The target is the tRNA threonylcarbamoyladenosine biosynthesis protein TsaE from Zoogloea.

Target sequence: MHLLDESATLSIGERLAKALPDRLTIHLIGDLGAGKTTLCRGLLRGLGYLGKVKSPTYTLVEPYKDSRIVVYHFDFYRFTDANEFLEAGLDEYFEGSGIRLVEWPERAQPFLPEADLEIRLQIDSGGGRTLTLLPLSPEGRKCLQNLDSS

Starting minibinder: RELSPASYRERFRALERMLREALGEDMAETLERFAEEFKRVKDPEFRRELRRLLRSYLRAVRERRRQ

All structures and binding changes here are computed predictions, not experimental observations.

The first step changed the binder's L to M at position 31, R to E at 51 and L to V at 54. L31 had rested against target N83, and L54 against target L86 and F111. R51 had lain against target L86 and P113, hydrogen-bonded to the F111 backbone and formed a salt bridge with E114. Predicted binding with these mutations worsened sharply, and the binder could not be placed reliably. Putting a negative charge near target E114 was a plausible cause, though the other mutations may have contributed.

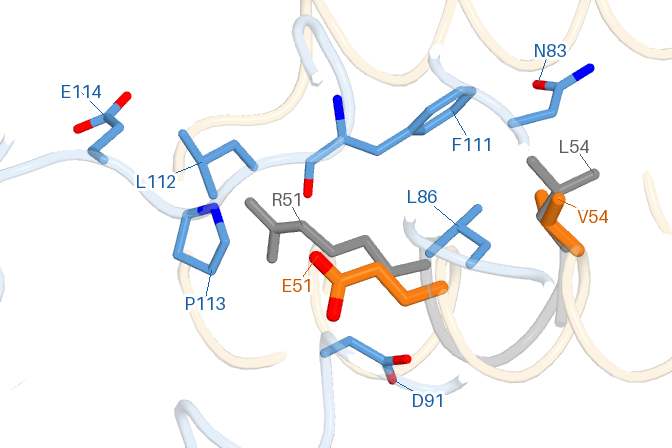
R to E at position 51 and L to V at 54, with old side chains gray, new ones orange and target residues, including L86, F111 and E114, blue. In every panel, a dashed line is a polar contact in that particular model; the text follows the consensus of the predictions, so the two can differ.

The next step made L to G at position 31, R to I at 47 and R to S at 51. Beside the contacts of L31 and R51, R47 had bonded to the target's P110 backbone and paired with E114. Applied to the reference, still the starting design, the mutations were predicted to strongly disfavor binding. No dependable complex emerged. Serine was probably too short to reach R51's partners.

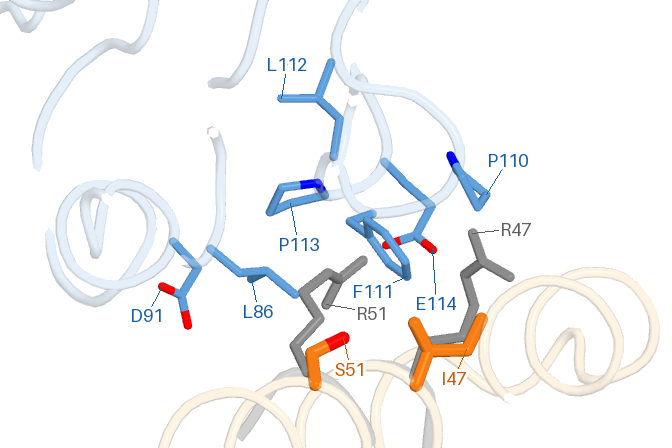
R to S at position 51 and R to I at 47, overlaid on the reference pose near target P110 and E114.

Then came R to I at position 51 and R to K at 52. Unlike its well-connected neighbor, R52 had only grazed target E95. This variant was expected to bind far less avidly than the reference, and its placement was uncertain. Lysine kept the charge at 52, so suspicion fell on isoleucine, whose side chain cannot hydrogen-bond.

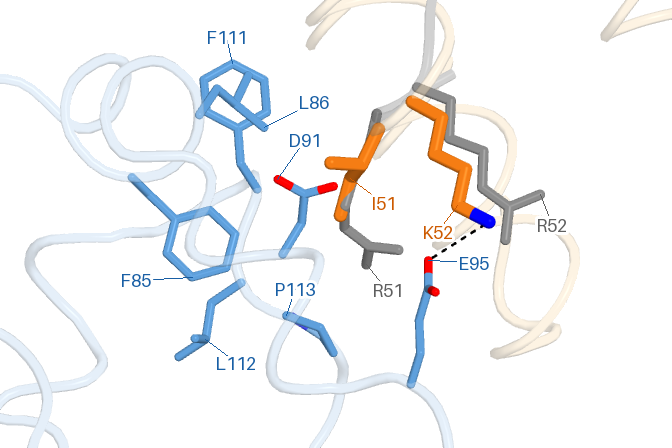
R to I at position 51 and R to K at 52, near target L86, E95 and F111.

Step four made E to G at position 25, in a loop, and P to R at 44, in helix 3. Neither old residue had touched the target consistently. In this variant, predicted recognition of the target was better, and it became the reference. R44 lay against target E114, hydrogen-bonded to the A115 backbone and formed a salt bridge with D116, while binder R59 gained a salt bridge to target E92. Arginine plausibly suited this acidic stretch, although the glycine's share could not be separated.

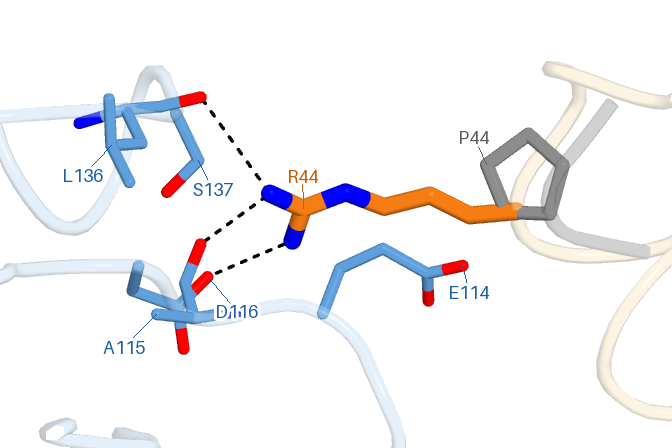
P to R at position 44, beside target E114, A115 and D116.

On that background, step five made R to E at position 47 and L to M at 54. R47 had engaged target P110 and E114, and L54 had covered target L86 and F111. Modelled binding with the pair worsened greatly, leaving no trustworthy arrangement. Methionine preserves leucine's greasy character, so repulsion between E47 and target E114 seemed the likelier problem.

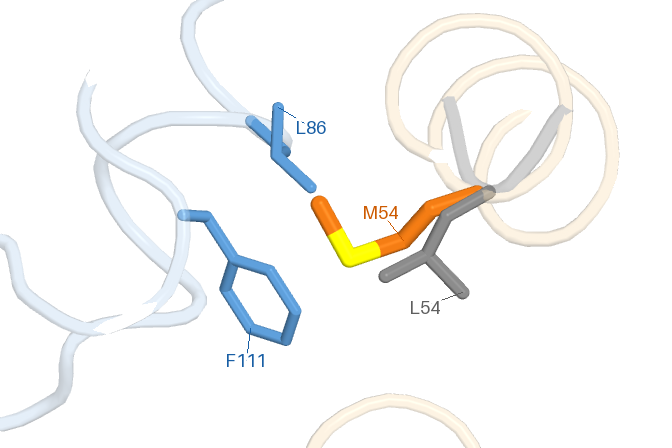
L to M at position 54, overlaid on the reference pose by target L86 and F111.

Step six made R to N at position 47, R to F at 55 and R to Y at 59. These arginines had all paired with target acids: R47 with E114, R55 with D91 and E92, and R59 with E92. Applied to the reference, the mutations heavily disfavored predicted binding. The new contacts were unresolved, but aromatic rings were probably poor replacements for positive charge facing target D91 and E92.

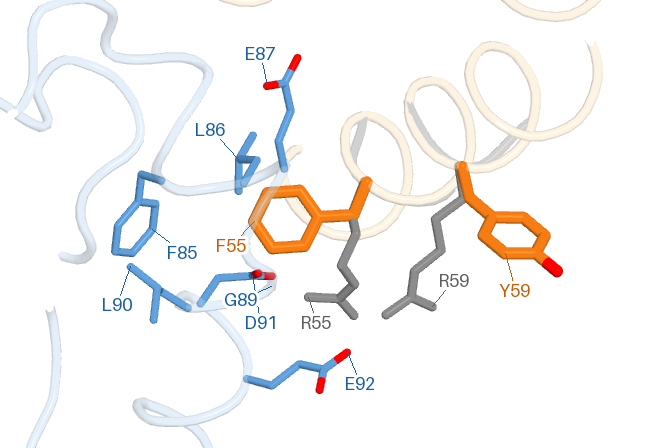
R to F at position 55 and R to Y at 59, overlaid on the reference pose near target D91 and E92.

Next were A to W at position 35 and R to N at 52. A35 had sat against target F111, and in this reference R52 formed a salt bridge with target E95. The variant was predicted to bind much less avidly than the reference and found no convincing fit. Tryptophan may have crowded a space sized for alanine, and the lost charge may also have mattered.

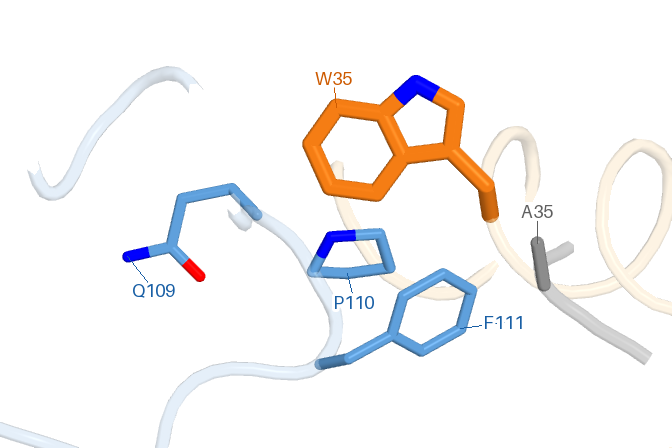
A to W at position 35, beside target Q109, P110 and F111.

Step eight combined F to Y at position 12, R to N at 47 and R to D at 52. F12 had made no lasting target contact, while the arginines had paired with target E114 and E95, respectively. Computed recognition was far poorer, with no reliable complex to inspect. Aspartate at 52 might have turned attraction to target E95 into repulsion.

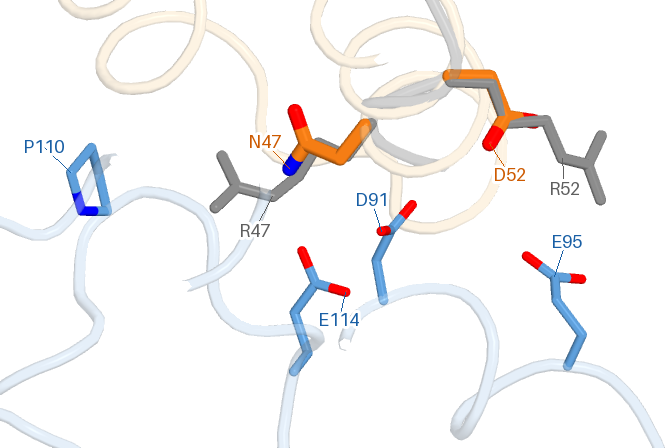
R to N at position 47 and R to D at 52, overlaid on the reference pose near target E95 and E114.

Step nine made L to V at position 31 and L to Y at 54, replacing the leucine on target N83 and the one on target L86 and F111. Predicted binding with these mutations worsened. V31 only brushed target N83, Y54 kept L86 but lost F111, and binder A35 also lost touch with F111. The larger, more polar tyrosine may have fitted this hydrophobic patch less snugly.

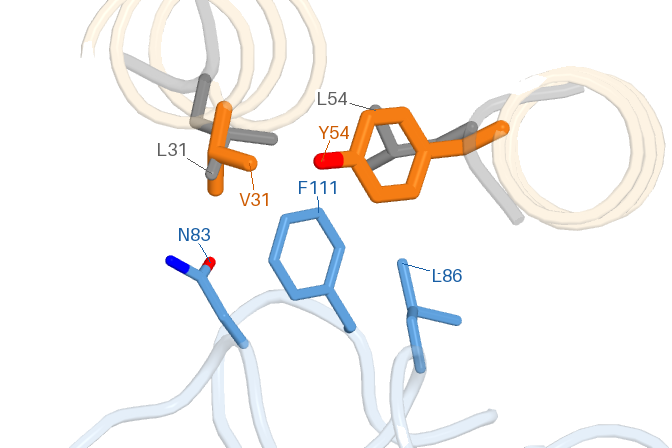
L to Y at position 54 and L to V at 31, with target N83, L86 and F111.

Step ten brought A to V at position 35, R to H at 44 and R to K at 55. On the target, A35 had touched F111, R44 had spanned E114 to D116, and R55 had paired with D91 and E92. Applied to the reference, the set disfavored modelled binding. V35 touched target P110 and F111, and K55 kept the salt bridges, but H44 retained only its contact with target E114. Losing the polar bonds at 44 may have contributed, though the contacts did not single out a cause.

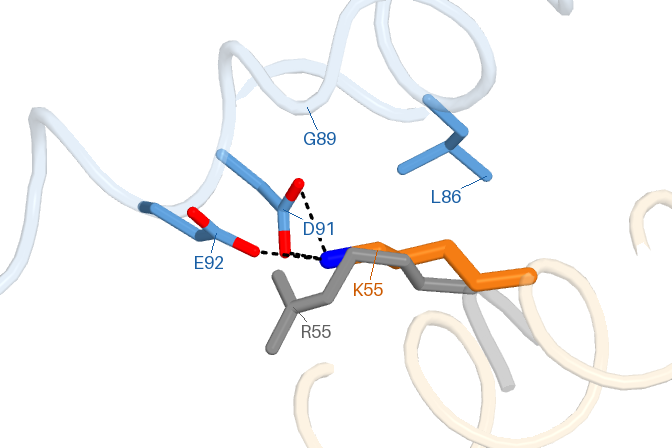
R to K at position 55, with target L86, D91 and E92.

Step eleven made R to N at position 47, L to I at 58 and R to E at 59. R47 had held target P110 and E114, L58 had skimmed target L86 and E87, and R59 had paired with target E92. The variant was expected to bind about as well as the reference, which stayed in place. N47 hydrogen-bonded to target E114, I58 leaned on target L86, and E59 had no stable partner. Binder M27 and A35 gained contacts with target E87 and P110, respectively. The salt bridges at 47 and 59 thus looked replaceable, pointing back to position 55 in step six.

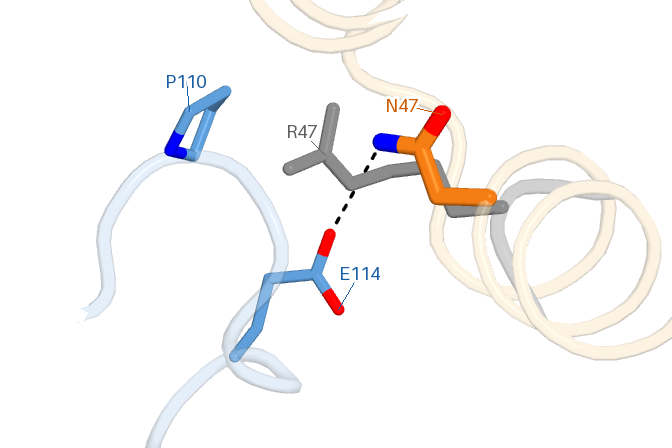
R to N at position 47, beside target P110 and E114.

Step twelve made L to S at position 31, L to M at 54 and R to K at 55. On the target, L31 had touched N83, L54 had met L86 and F111, and R55 had paired with D91 and E92. Predicted recognition was better, and all three mutations joined the reference. S31 hydrogen-bonded to target N83, M54 kept leucine's partners, and K55 held the salt bridges while reaching target L86. Binder L58 gained target N83, although A35 lost target F111 and R44 lost its bonds to target A115 and D116. Offering a hydroxyl to the N83 amide may have helped, but no mutation was tested alone.

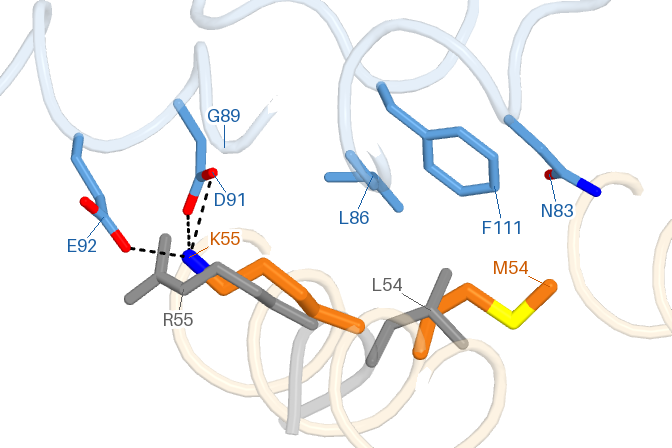
R to K at position 55 and L to M at 54, among target L86, D91, E92 and F111.

Then came F to S at position 34, A to M at 35 and R to G at 52. F34 had pressed on target F111, A35 now sat on target P110, and R52 lightly touched target E95. Computed binding with these mutations worsened severely, and no clear docking emerged. Serine probably left target F111 less covered, while glycine may have loosened helix 3.

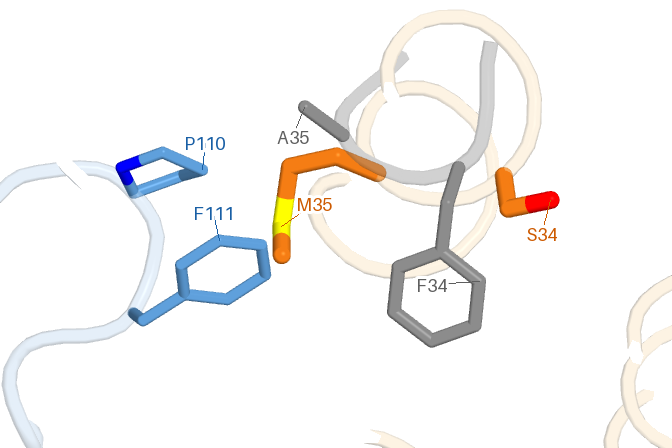
A to M at position 35 and F to S at 34, overlaid on the reference pose by target P110 and F111.

Step fourteen made A to I at position 35, F to R at 38 and L to K at 58. A35 and F38 had shared target P110, F38 also met F111, and L58 had lain across target N83, L86 and E87. Applied to the reference, the changes strongly disfavored predicted binding. The geometry was uncertain, but burying charges where hydrophobic side chains had sat was probably costly.

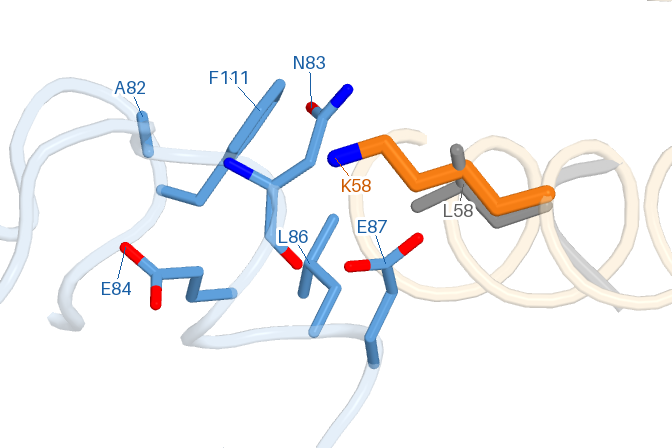
L to K at position 58, overlaid on the reference pose near target N83, L86 and E87.

Step fifteen made R to N at position 44, R to G at 47 and R to M at 51. Each arginine had contacted target E114, and R47 and R51 had also bonded to the target backbone. The variant was predicted to bind far less avidly than the reference and could not be positioned with confidence. Removing so much positive charge, along with those hydrogen bonds, may have left this target loop without a grip.

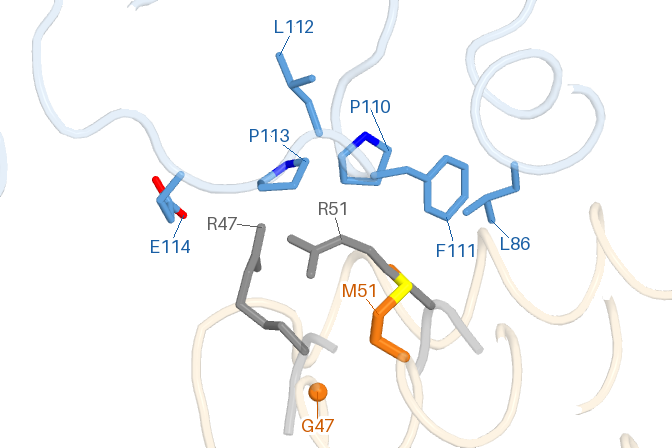
R to M at position 51 and R to G at 47, along target P110 to E114.

Step sixteen paired F to V at position 38 with R to F at 51. F38 had covered target P110 and F111, and R51 had reached between target L86 and the same loop. Modelled recognition was much poorer, with no credible binding mode. Valine presumably covered less surface, and phenylalanine offered bulk without arginine's hydrogen bonding.

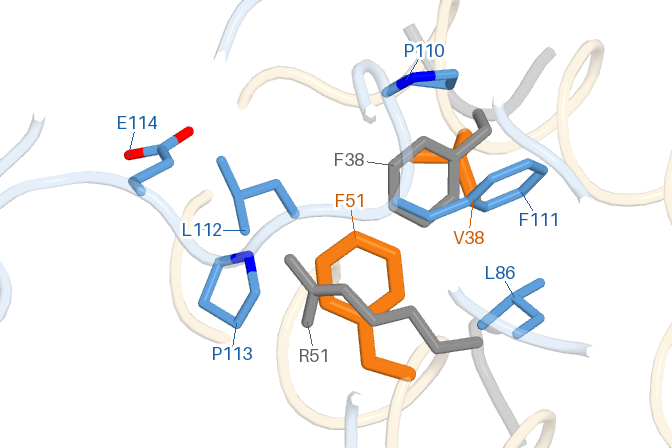
R to F at position 51 and F to V at 38, near target L86, P110 and F111.

Step seventeen made S to T at position 31 and R to M at 51. S31 had hydrogen-bonded to target N83, and R51 to the target's F111 backbone. Predicted binding with the pair worsened sharply. T31 kept its hydrogen bond, whereas M51 lay against target L86 and D91 and gave up F111, P113 and E114. Binder R44 and R47 also lost interactions with target E114. Because the change at 31 was so mild, this strongly suggested that R51 anchored the binder to the loop.

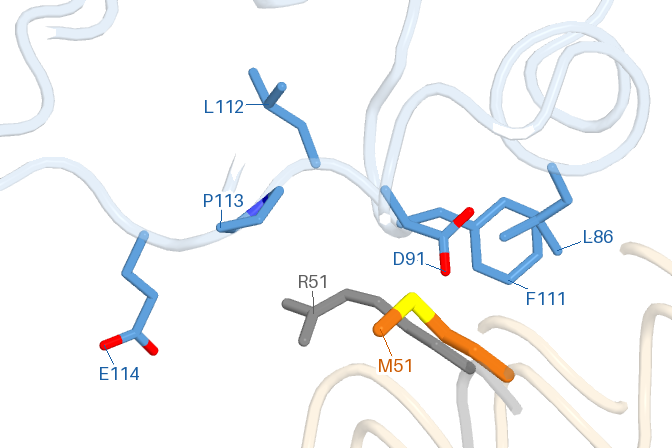
R to M at position 51, among target L86, D91, F111 and P113.

Step eighteen made R to M at position 47, R to K at 51 and L to A at 58. The arginines had held the target loop from P110 to E114, and L58 had touched target N83, L86 and E87. Applied to the reference, these mutations greatly disfavored computed binding, and the contacts could not be read reliably. Positive charge alone may not have sufficed at 51, though shrinking L58 could also have hurt.

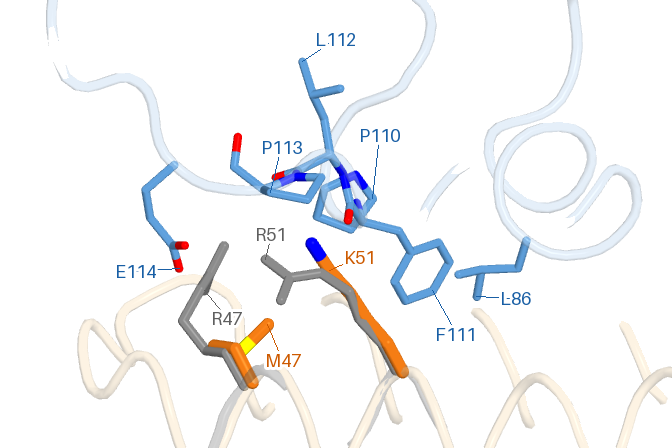
R to K at position 51 and R to M at 47, overlaid on the reference pose near target P110, F111 and E114.

Step nineteen made Y to K at position 8, K to R at 39 and R to Q at 47. Y8 had lacked a regular target partner, K39 had rested on target P110, and R47 had bonded to target P110 and E114. The variant was expected to bind more avidly than the reference and replaced it. K8 made no lasting contact, R39 stayed on target P110, and Q47 only grazed target E114. Binder R44 and R51 lost their interactions with E114, so the contacts did not explain the gain.

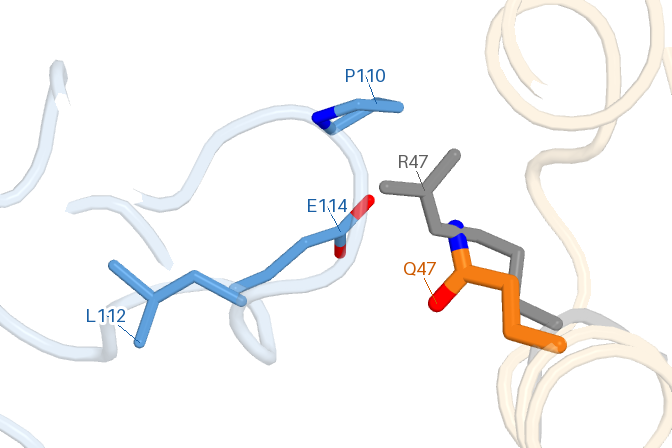
R to Q at position 47, near target P110, L112 and E114.

That design was the best overall, with predicted binding far better than the start and a confidently modelled interface. It carried G25 and R44 from step four, S31, M54 and K55 from step twelve, and K8, R39 and Q47 from step nineteen.

Final sequence: RELSPASKRERFRALERMLREALGGDMAETSERFAEEFRRVKDREFQRELRRLMKSYLRAVRERRRQ

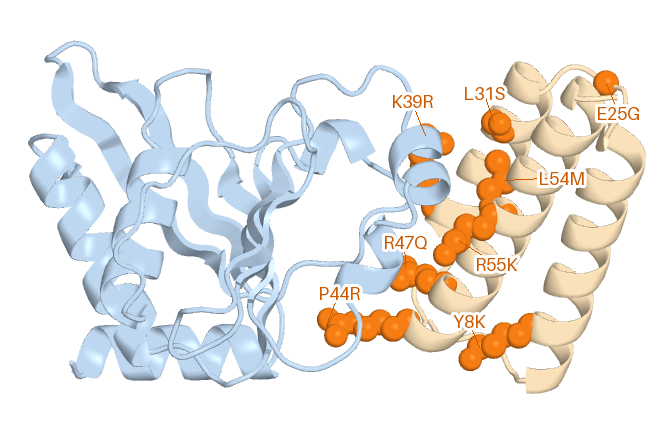
The whole final complex, with the target pale blue, the binder pale orange and side chains that differ from the start as orange spheres.

The predictions favored a binder that covers the target's hydrophobic L86, P110 and F111 and meets the polar groups around them. On binder helix 2, that meant aromatic F34 and F38 against target F111, with small A35 and long-chained R39 on target P110, and a hydroxyl at 31 for target N83. On helix 3, it meant leucine or methionine at 54 and an aliphatic residue at 58 against target L86, plus lysine or arginine at 55 for target D91 and E92. Above all, they favored arginine at 51, apparently for its packing and its hydrogen bond to the target's F111 backbone, since the best design did without its salt bridge. Positions 47 and 59 were more forgiving, with 47 accepting a neutral amide.

The predictions argued against replacing R51, even with lysine, as well as removing the rings at 34 and 38, enlarging 35, putting aromatics at 54 or 55, charging 58, or placing acids at 47, 51 or 52. Each of these came bundled with other mutations, so the individual warnings remain inferences.